The target is a STAS/SEC14 domain-containing protein from Roseimicrobium, and the binder is a nanobody. Residue numbers simply count along each chain as shown, not by an antibody numbering scheme.

Target sequence: MQCPALEHGELAFNATRAFYRPRGIISPCLLVDLLCYVLQDVRARGRKEVLLNLTGISGFDSPDAEFRRWAVKRWARAANGEMRVALVLNPEYICPERSGMVTAAQEGLHAHVTSDEHEALEWLDVWRSML

Starting nanobody: QVQLVESGGGLVQAGGSLRLSCAASGSISSLDAMGWYRQAPGKQREVVATSMSDGTTNYADSVKGRFTISRDNDKNTVDLQMNNLKPEDTADYYCRALEIGEGRRLENYWGQGTQVTVSS

Predicted complex (target, then binder):
């Protein structure tokens, strides 16, 4: 089966972590599916940490809370409680009330959302150091 | 510099409970993570439970459902509530704190430990 991630960018790996920084215009539903695939592929390759930098993605307005909850539930299933996901978003896509983070906690998705990739990488580094 | 002091250890019968407490003091700006580790005689030190500053927690499989980590960022304390204790929980328990310091270096701090003994 052909990997859809190759159309928007490639997964990169180091010894411990995966990095995905897609670029381009994509519909929000397709983006949710793409990230589910990415999370599953990262797990299959034995990595528990992933940086997802979506600041290069465009083509839709910030989703409403219902869509965000649905997306987070999908990603939580894909990560299966086994991953640490650092998500980098442009600020306009980060809900001021952080409703996606509330849903992530409820669904067992271990995630961090920020607009600063350096902060996201620090979050992953701290988590790893504690294990 | 940061100093960590554990308390709450002791002797307890199997099935009992203990609450360990760890207080951080000194030149503290922000602790990015705190956690509890243990080392039984003749074994390597292992992680028991960790708490990130964002509220994220993690537990060793052997203690899930029995132990609860809680953190008070205002007091710079981390506690470990240990319920339904088993003889295999017998170990020295150590508090650890981790801070992102100057130059983004990770600074590790360890306590001196507190002994937990669970009798049959």

Every structure here is a computer model, and every effect on binding is an estimate drawn from such models; none of it has been tested in the lab.

If Asp54→Gly and Asn58→Asp were made together, both in the nanobody's CDR2, would you call the result a stronger or weaker binder? Weaker, by prediction, so the starting design remains the incumbent, the best design so far. There, Asp54 hydrogen-bonds to the target's Trp123 and Asn58 to its Arg84. The mutant can't be placed on the target with confidence, so its new contacts are unknown. Gly54 has no side chain to replace the bond to Trp123, which may be part of the problem. Asp58 is harder to blame on charge, since Arg84 is positive.

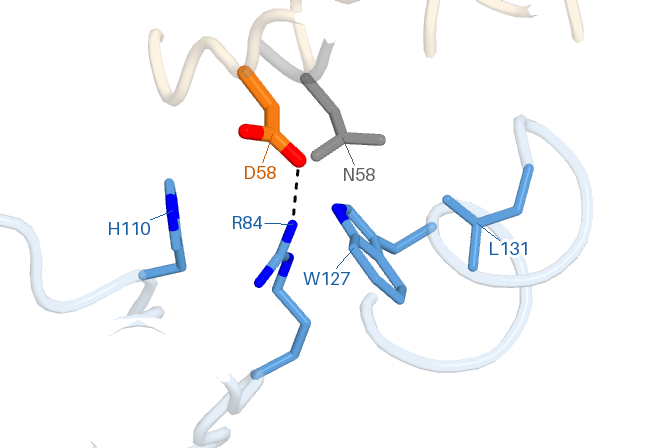
Close-up of Asn58→Asp near target residues Arg84, His110, Trp127 and Leu131, with the old side chain in gray, the new one in orange and the target in blue. Dashes in these pictures mark polar contacts in a single prediction; the text goes by what most predictions agree on, which may be fewer bonds.

Is the predicted binding lower or higher after Asn58→Ala in CDR2 and Ile100→Val in CDR3? Higher, and this mutant becomes the incumbent. Asn58 gives up its hydrogen bond to Arg84, and Ala58 rests against the target's Trp127 instead. Ile100 lies against Glu122 and Val126; the shorter Val100 only grazes them. Elsewhere, the binder's Thr50 now also meets Trp127, and Arg96 gains a hydrogen bond to Ser129. A small, nonpolar residue plausibly suits the space beside Trp127, though the two substitutions can't be separated.

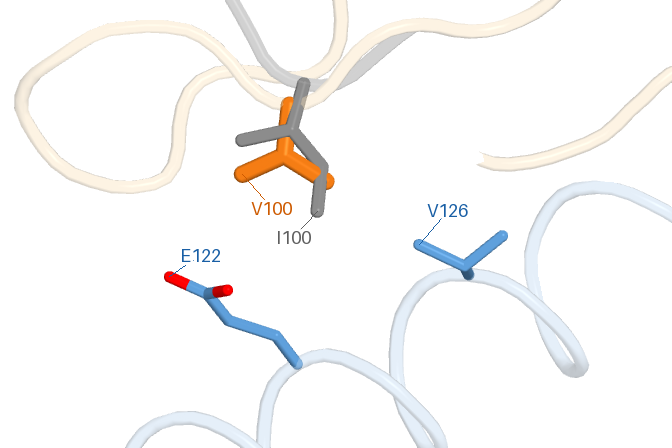
Close-up of Ile100→Val beside target residues Glu122 and Val126.

Would you expect Ala33→Ile in CDR1, together with Val100→Ile in CDR3, to help this binder engage the target? No, it should hinder engagement badly, so the incumbent stays. Ala33 sits snugly against the target's Met130, while Val100 makes only light contact with Glu122 and Val126. With both changed, the model loses its grip on where the binder sits. The starting design already carried Ile100, so suspicion leans towards the bulkier Ile33, which may crowd Met130, but the pair doesn't prove it.

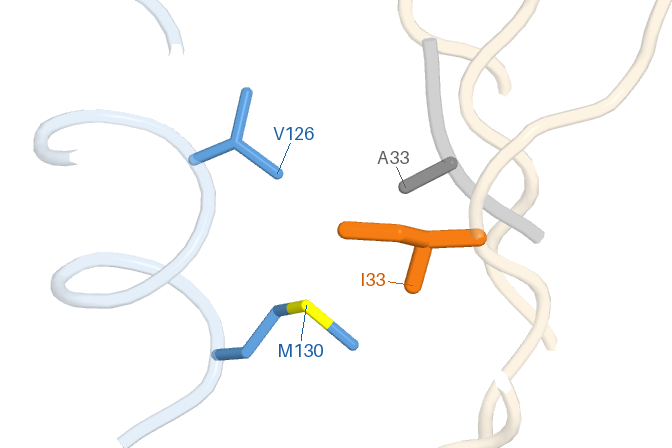
Close-up of Ala33→Ile near target residues Val126 and Met130.

If Thr56→Asn in CDR2 and Arg104→Lys in CDR3 were made, would the predicted binder be stronger or weaker? Far stronger, and the mutant is the new incumbent. Thr56 merely brushes Ala111, Trp123 and Trp127. Asn56 hydrogen-bonds through its side chain to the backbone of Ala111 and lies against Trp127. Lys104 keeps the positive charge facing the target's Glu122 but touches it more lightly than Arg104 did, and Thr50 and Ala58 lose their contacts with Trp127. The new polar side chain at 56 is a likely contributor, though the substitutions arrive together.

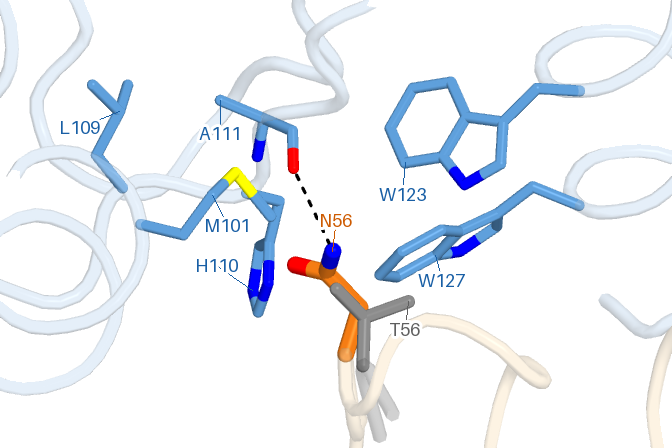
Close-up of Thr56→Asn among target residues Met101, Leu109, His110, Ala111, Trp123 and Trp127.

Is predicted binding lower or higher after Met34→Ser in CDR1 and Leu98→Tyr in CDR3? Much lower, and the incumbent holds. Position 34 only skims Met130 before and after. Leu98 covers Val126 and Met130; Tyr98 still does, and adds contact and a hydrogen bond with Ser129. Ala58 also regains Trp127, while Arg96 loses its bond to Ser129. On contacts alone this looks like a fair trade, so they don't explain the size of the predicted drop.

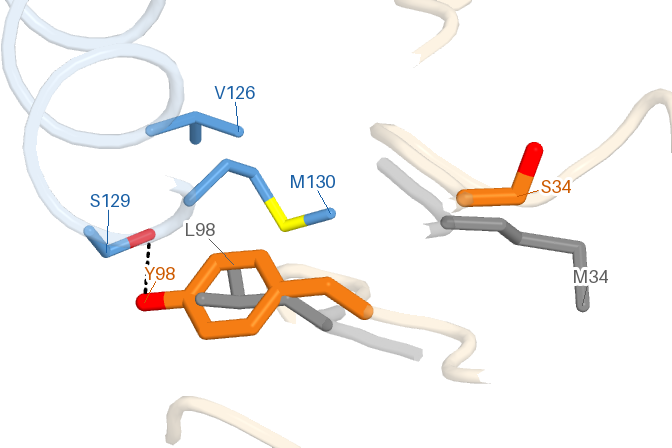
Close-up of Leu98→Tyr and Met34→Ser near target residues Val126, Ser129 and Met130.

Would you expect Ala33→Leu in CDR1 and Leu106→Phe in CDR3 to help the binder engage the target? No, the prediction is far weaker engagement, and nothing is carried forward. In the incumbent, Ala33 nestles against Met130, and Leu106 lightly meets Asp125, Val126 and Ser129. The mutant has no trustworthy placement, so neither new side chain can be assigned a contact. Both are larger than what they replace, and lack of room is a reasonable suspicion.

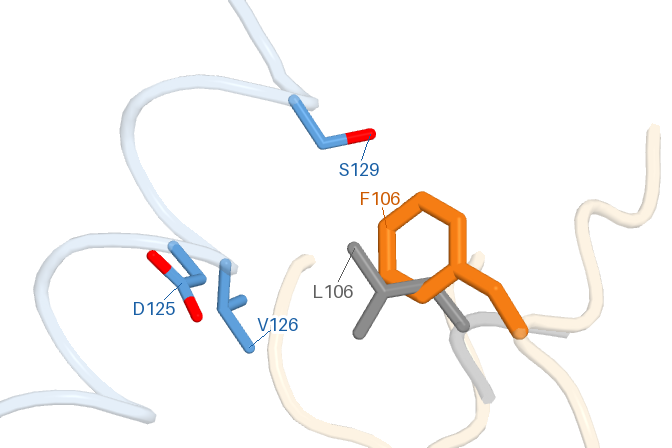
Leu106→Phe laid onto the incumbent's pose, near target residues Asp125, Val126 and Ser129.

If Ala58→Ser in CDR2 and Leu106→Ser in CDR3 were made, would you predict a stronger or weaker binder? Weaker, so the incumbent is unchanged. Ser58 looks busy: it hydrogen-bonds to Arg84 and rests on Trp127, which Ala58 only grazes. Nearby, Asn56 reaches Trp123, and the backbone of Thr57 bonds to His110. On the other side of the ledger, Ser106 has no lasting contact where Leu106 had light ones, and Arg96 loses its bond to Ser129. The small, polar Ser106 may be a poor stand-in for a greasy leucine, but the overall tally doesn't settle it.

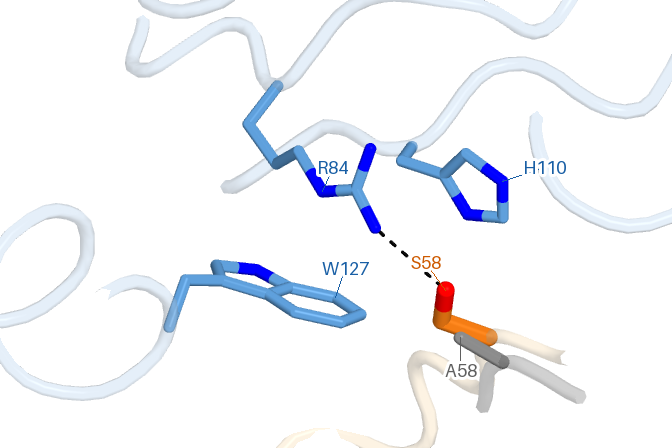
Close-up of Ala58→Ser near target residues Arg84, His110 and Trp127.

Is predicted binding lower or higher after Gly35→Val in CDR1 and Val100→Tyr in CDR3? Far lower, and the incumbent stays. Gly35 has only slight contact with Met130, and Val100 lies against Glu122. The model can't settle the mutant on the target, so what Val35 and Tyr100 would touch is unknown. Each substitution adds bulk, which may be hard to accommodate, and the pair leaves open which one matters more.

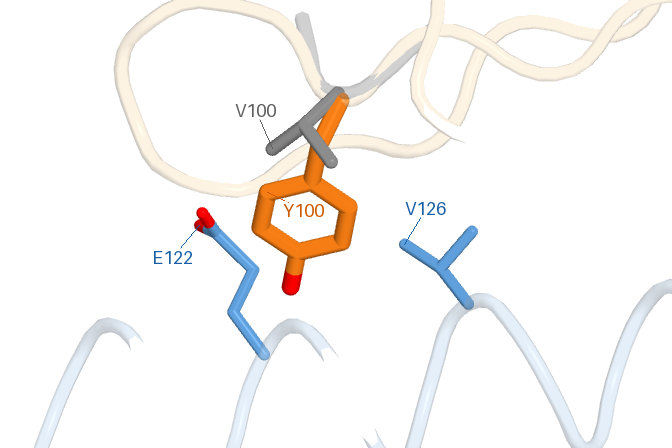
Val100→Tyr laid onto the incumbent's pose, near target residues Glu122 and Val126.

Would you expect Leu98→Glu and Leu106→Ala, both in CDR3, to help engagement? No, they should hinder it severely, and neither is kept. Leu98 covers the target's Val126 and Met130, while Leu106 makes light contact with Asp125, Val126 and Ser129. The mutant's modeled position is too uncertain to read. Glu98 would bring a negative charge to a spot lined by two nonpolar side chains, a plausible reason for trouble, although the loss of Leu106 is mixed in.

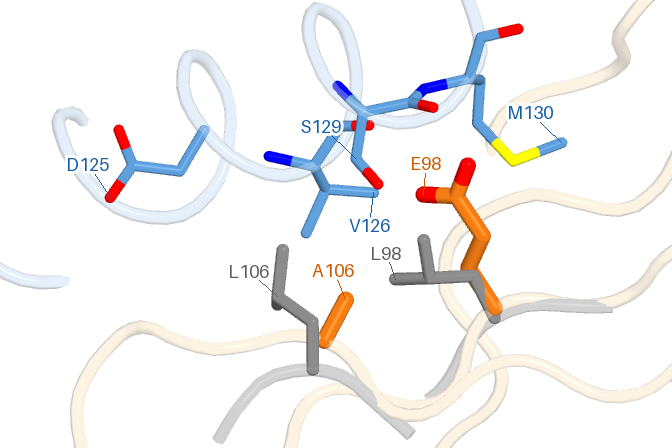
Leu98→Glu and Leu106→Ala laid onto the incumbent's pose, near target residues Asp125, Val126, Ser129 and Met130.

If Gly35→Asp in CDR1 and Arg96→Lys in CDR3 were made, would the predicted result be a stronger or weaker binder? Much weaker, leaving the incumbent in place. Arg96 is a busy residue: it hydrogen-bonds to both the backbone and the side chain of Ser129 and lies along Met130. Gly35 only just reaches Met130. None of this can be traced in the mutant, whose placement is unreliable. Lysine keeps the positive charge but has fewer hydrogen-bonding groups than arginine, so it may not replace Arg96 fully; Asp35 could equally be at fault.

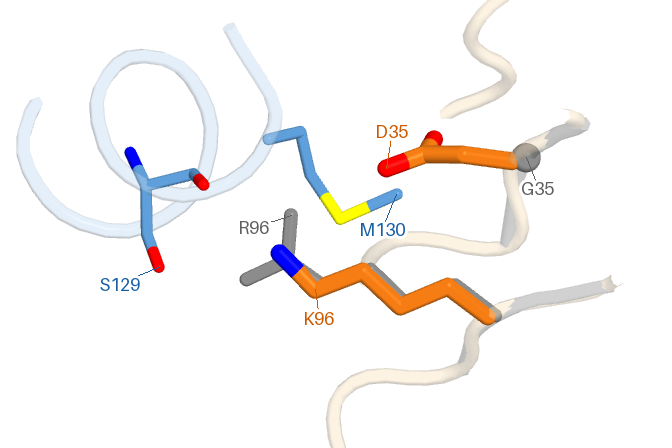
Arg96→Lys and Gly35→Asp laid onto the incumbent's pose, near target residues Ser129 and Met130.

Is predicted binding lower or higher after Val100→Asn and Leu106→Val in CDR3? Far lower, so the incumbent survives. Val100 rests on Glu122, and Leu106 lightly touches Asp125, Val126 and Ser129. The mutant yields no dependable pose to compare. Asn100 is polar where valine is not, and Val106 is shorter than leucine, but the contacts don't show which change does the damage.

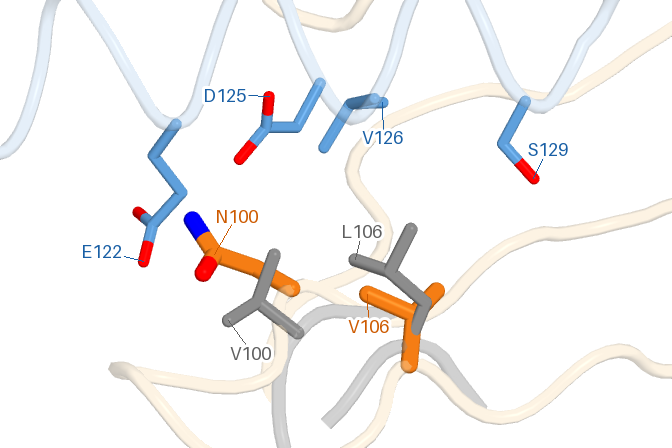
Leu106→Val and Val100→Asn laid onto the incumbent's pose, near target residues Glu122, Asp125, Val126 and Ser129.

Would you expect Met34→Phe in CDR1 and Asn56→Leu in CDR2 to help the binder engage the target? No, engagement is predicted to suffer greatly, and the incumbent stands. Position 34 again only skims Met130, whichever residue is there. At 56, the hydrogen bond to the backbone of Ala111 and the contact with Trp127 disappear, and Leu56 leans on His110 and Trp123 instead. Leucine's side chain can't hydrogen-bond, which probably matters here, though Phe34 may contribute.

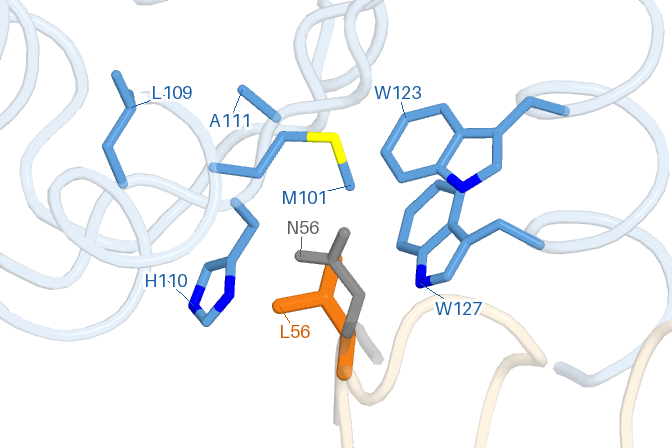
Close-up of Asn56→Leu among target residues Met101, Leu109, His110, Ala111, Trp123 and Trp127.

If Ala33→Val in CDR1 and Asp54→Glu in CDR2 were made, would you predict a stronger or weaker binder? Far weaker, and the incumbent is retained. Ala33 sits against Met130; Asp54 hydrogen-bonds to His112 and Trp123 and also lies against His112. With both altered, the model finds no convincing placement. Glu54 keeps the negative charge but is longer, and Val33 is bulkier than alanine, so a problem of size is plausible at either position.

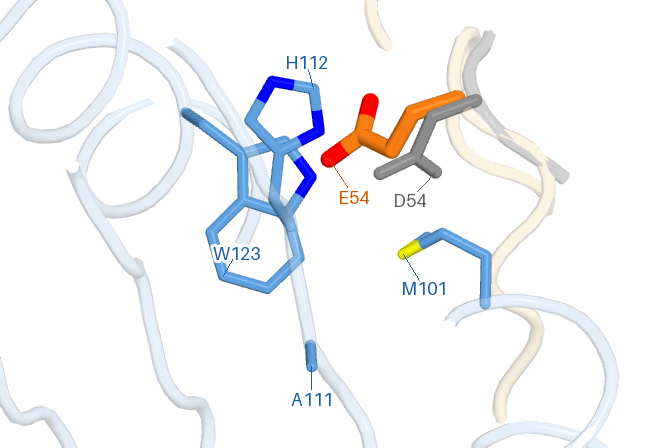
Asp54→Glu laid onto the incumbent's pose, near target residues Met101, Ala111, His112 and Trp123.

Is predicted binding lower or higher after Asp32→Glu in CDR1 and Asn56→Ser in CDR2? Much lower, so neither is carried forward. Glu32 still rests on Val126, as Asp32 does, but now sits close to the target's Glu122, another negative charge. Ser56 loses the bond to the Ala111 backbone and only grazes Trp123 and Trp127. Thr50 and Ala58 both regain contact with Trp127, evidently without making up the difference. Repulsion between the two glutamates may add to what is lost at 56.

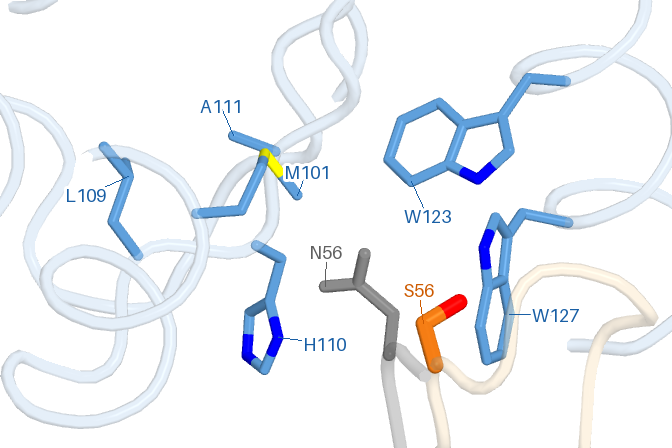
Close-up of Asn56→Ser among target residues Met101, Leu109, His110, Ala111, Trp123 and Trp127.

Would you expect Gly35→Ile in CDR1 and Thr50→Asp in CDR2 to help engagement? No, the prediction is a severe loss, and the incumbent remains. Gly35 barely meets Met130, while Thr50 rests squarely on it. The mutant's pose can't be trusted, so its contacts stay unknown. Asp50 would set a charge against the nonpolar Met130, and Ile35 adds bulk where there was none; either could plausibly hurt.

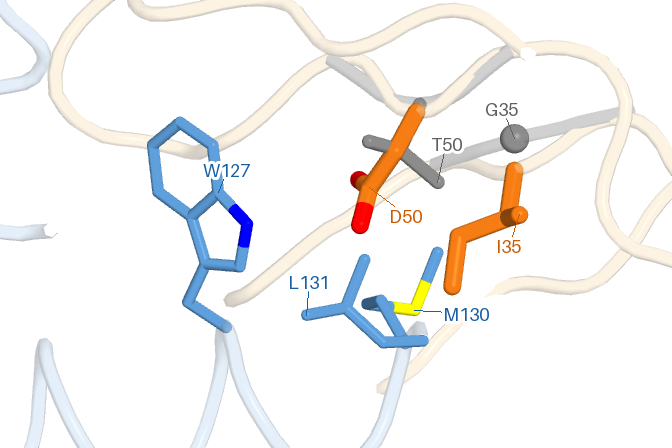
Thr50→Asp and Gly35→Ile laid onto the incumbent's pose, near target residues Trp127, Met130 and Leu131.

If Leu98→Ala and Glu99→Arg were made, side by side in CDR3, would the predicted binder be stronger or weaker? Stronger, and this mutant becomes the incumbent. That is surprising from the contacts: Leu98 covers Val126 and Met130, whereas Ala98 only grazes Ser129 and Met130. Position 99 has no lasting contact with the target as Glu or as Arg, and Arg96 loses its side-chain partner Ser129. The contacts don't explain the gain, and the credit can't be divided.

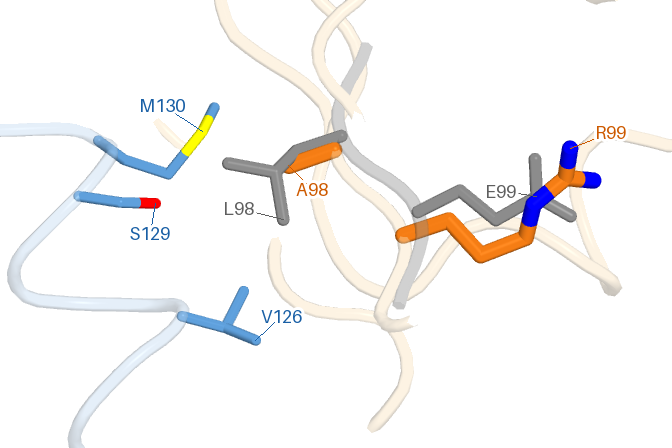
Close-up of Leu98→Ala and Glu99→Arg near target residues Val126, Ser129 and Met130.

Is predicted binding lower or higher after Asp54→Pro in CDR2 and Leu106→Phe in CDR3? Far lower, and the incumbent is kept. Asp54's hydrogen bonds to His112 and Trp123 vanish, and Pro54 just brushes Ala105. Phe106 does gain contact with Asp125 and Ser129, but Val100 shifts from Glu122 to Val126, and the salt bridge between Lys104 and Glu122 is lost. Proline's side chain can't hydrogen-bond, a likely part of the loss.

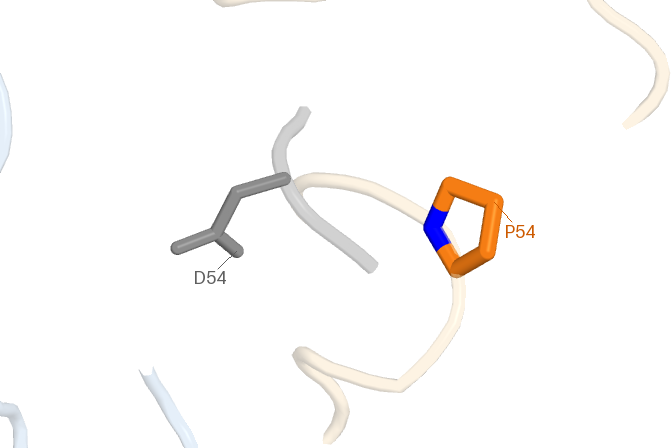
Asp54→Pro, with the old binder laid onto the new pose; no target residue lies close enough to be drawn.

The overall best is therefore the mutant that took on Ala98 and Arg99, on top of Ala58, Val100, Asn56 and Lys104. It is predicted to bind far better than the starting design.

Final nanobody: QVQLVESGGGLVQAGGSLRLSCAASGSISSLDAMGWYRQAPGKQREVVATSMSDGNTAYADSVKGRFTISRDNDKNTVDLQMNNLKPEDTADYYCRAARVGEGKRLENYWGQGTQVTVSS

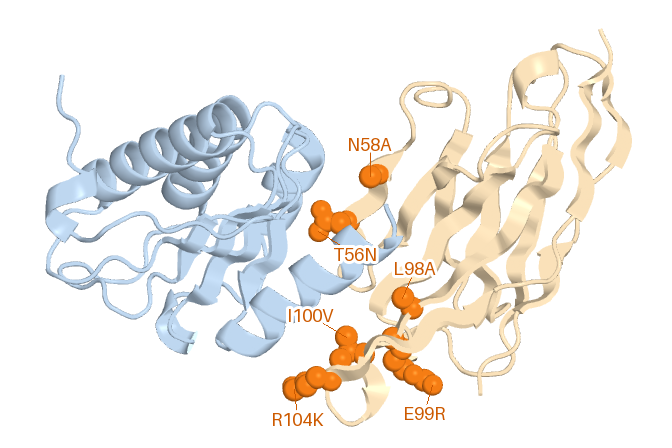
The whole final complex, with the target in pale blue, the binder in pale orange and the side chains that differ from the start as orange spheres.

What does this target want from a binder? The predictions favor a compact surface over Met130. Ala33 and Thr50 rest on it, and Tyr37 and Arg96 add hydrogen bonds to the backbones of Met130 and Ser129. Keep position 33 small: Ile, Leu and Val all fare far worse there, though always with a partner substitution. Leave Gly35 alone too, since Val, Asp and Ile each come with a large predicted loss.

In CDR2, polar side chains of the right size matter. Asp54 bonds to His112 and Trp123, and Gly, Glu and Pro all accompany losses. Asn56, bonded to the Ala111 backbone, outdoes Leu and Ser in the pairs tried. Met52 supplies nonpolar contact with Trp123, Val126 and Trp127. Position 58 seems happy with alanine; extra hydrogen bonding there didn't rescue the serine mutant.

Around Glu122, the predictions favor a positive charge at 104 and advise against bringing another acid close, as Glu32 does. Val100 is best left as it is, and so is Leu106, where every replacement tried came with a loss. Position 98 tolerates alanine, while Tyr and Glu there accompany large losses. Most of these substitutions were made in pairs, so treat each lesson as a strong hint rather than a proven rule. And don't simply count contacts: some mutants gained them and were still predicted to bind worse.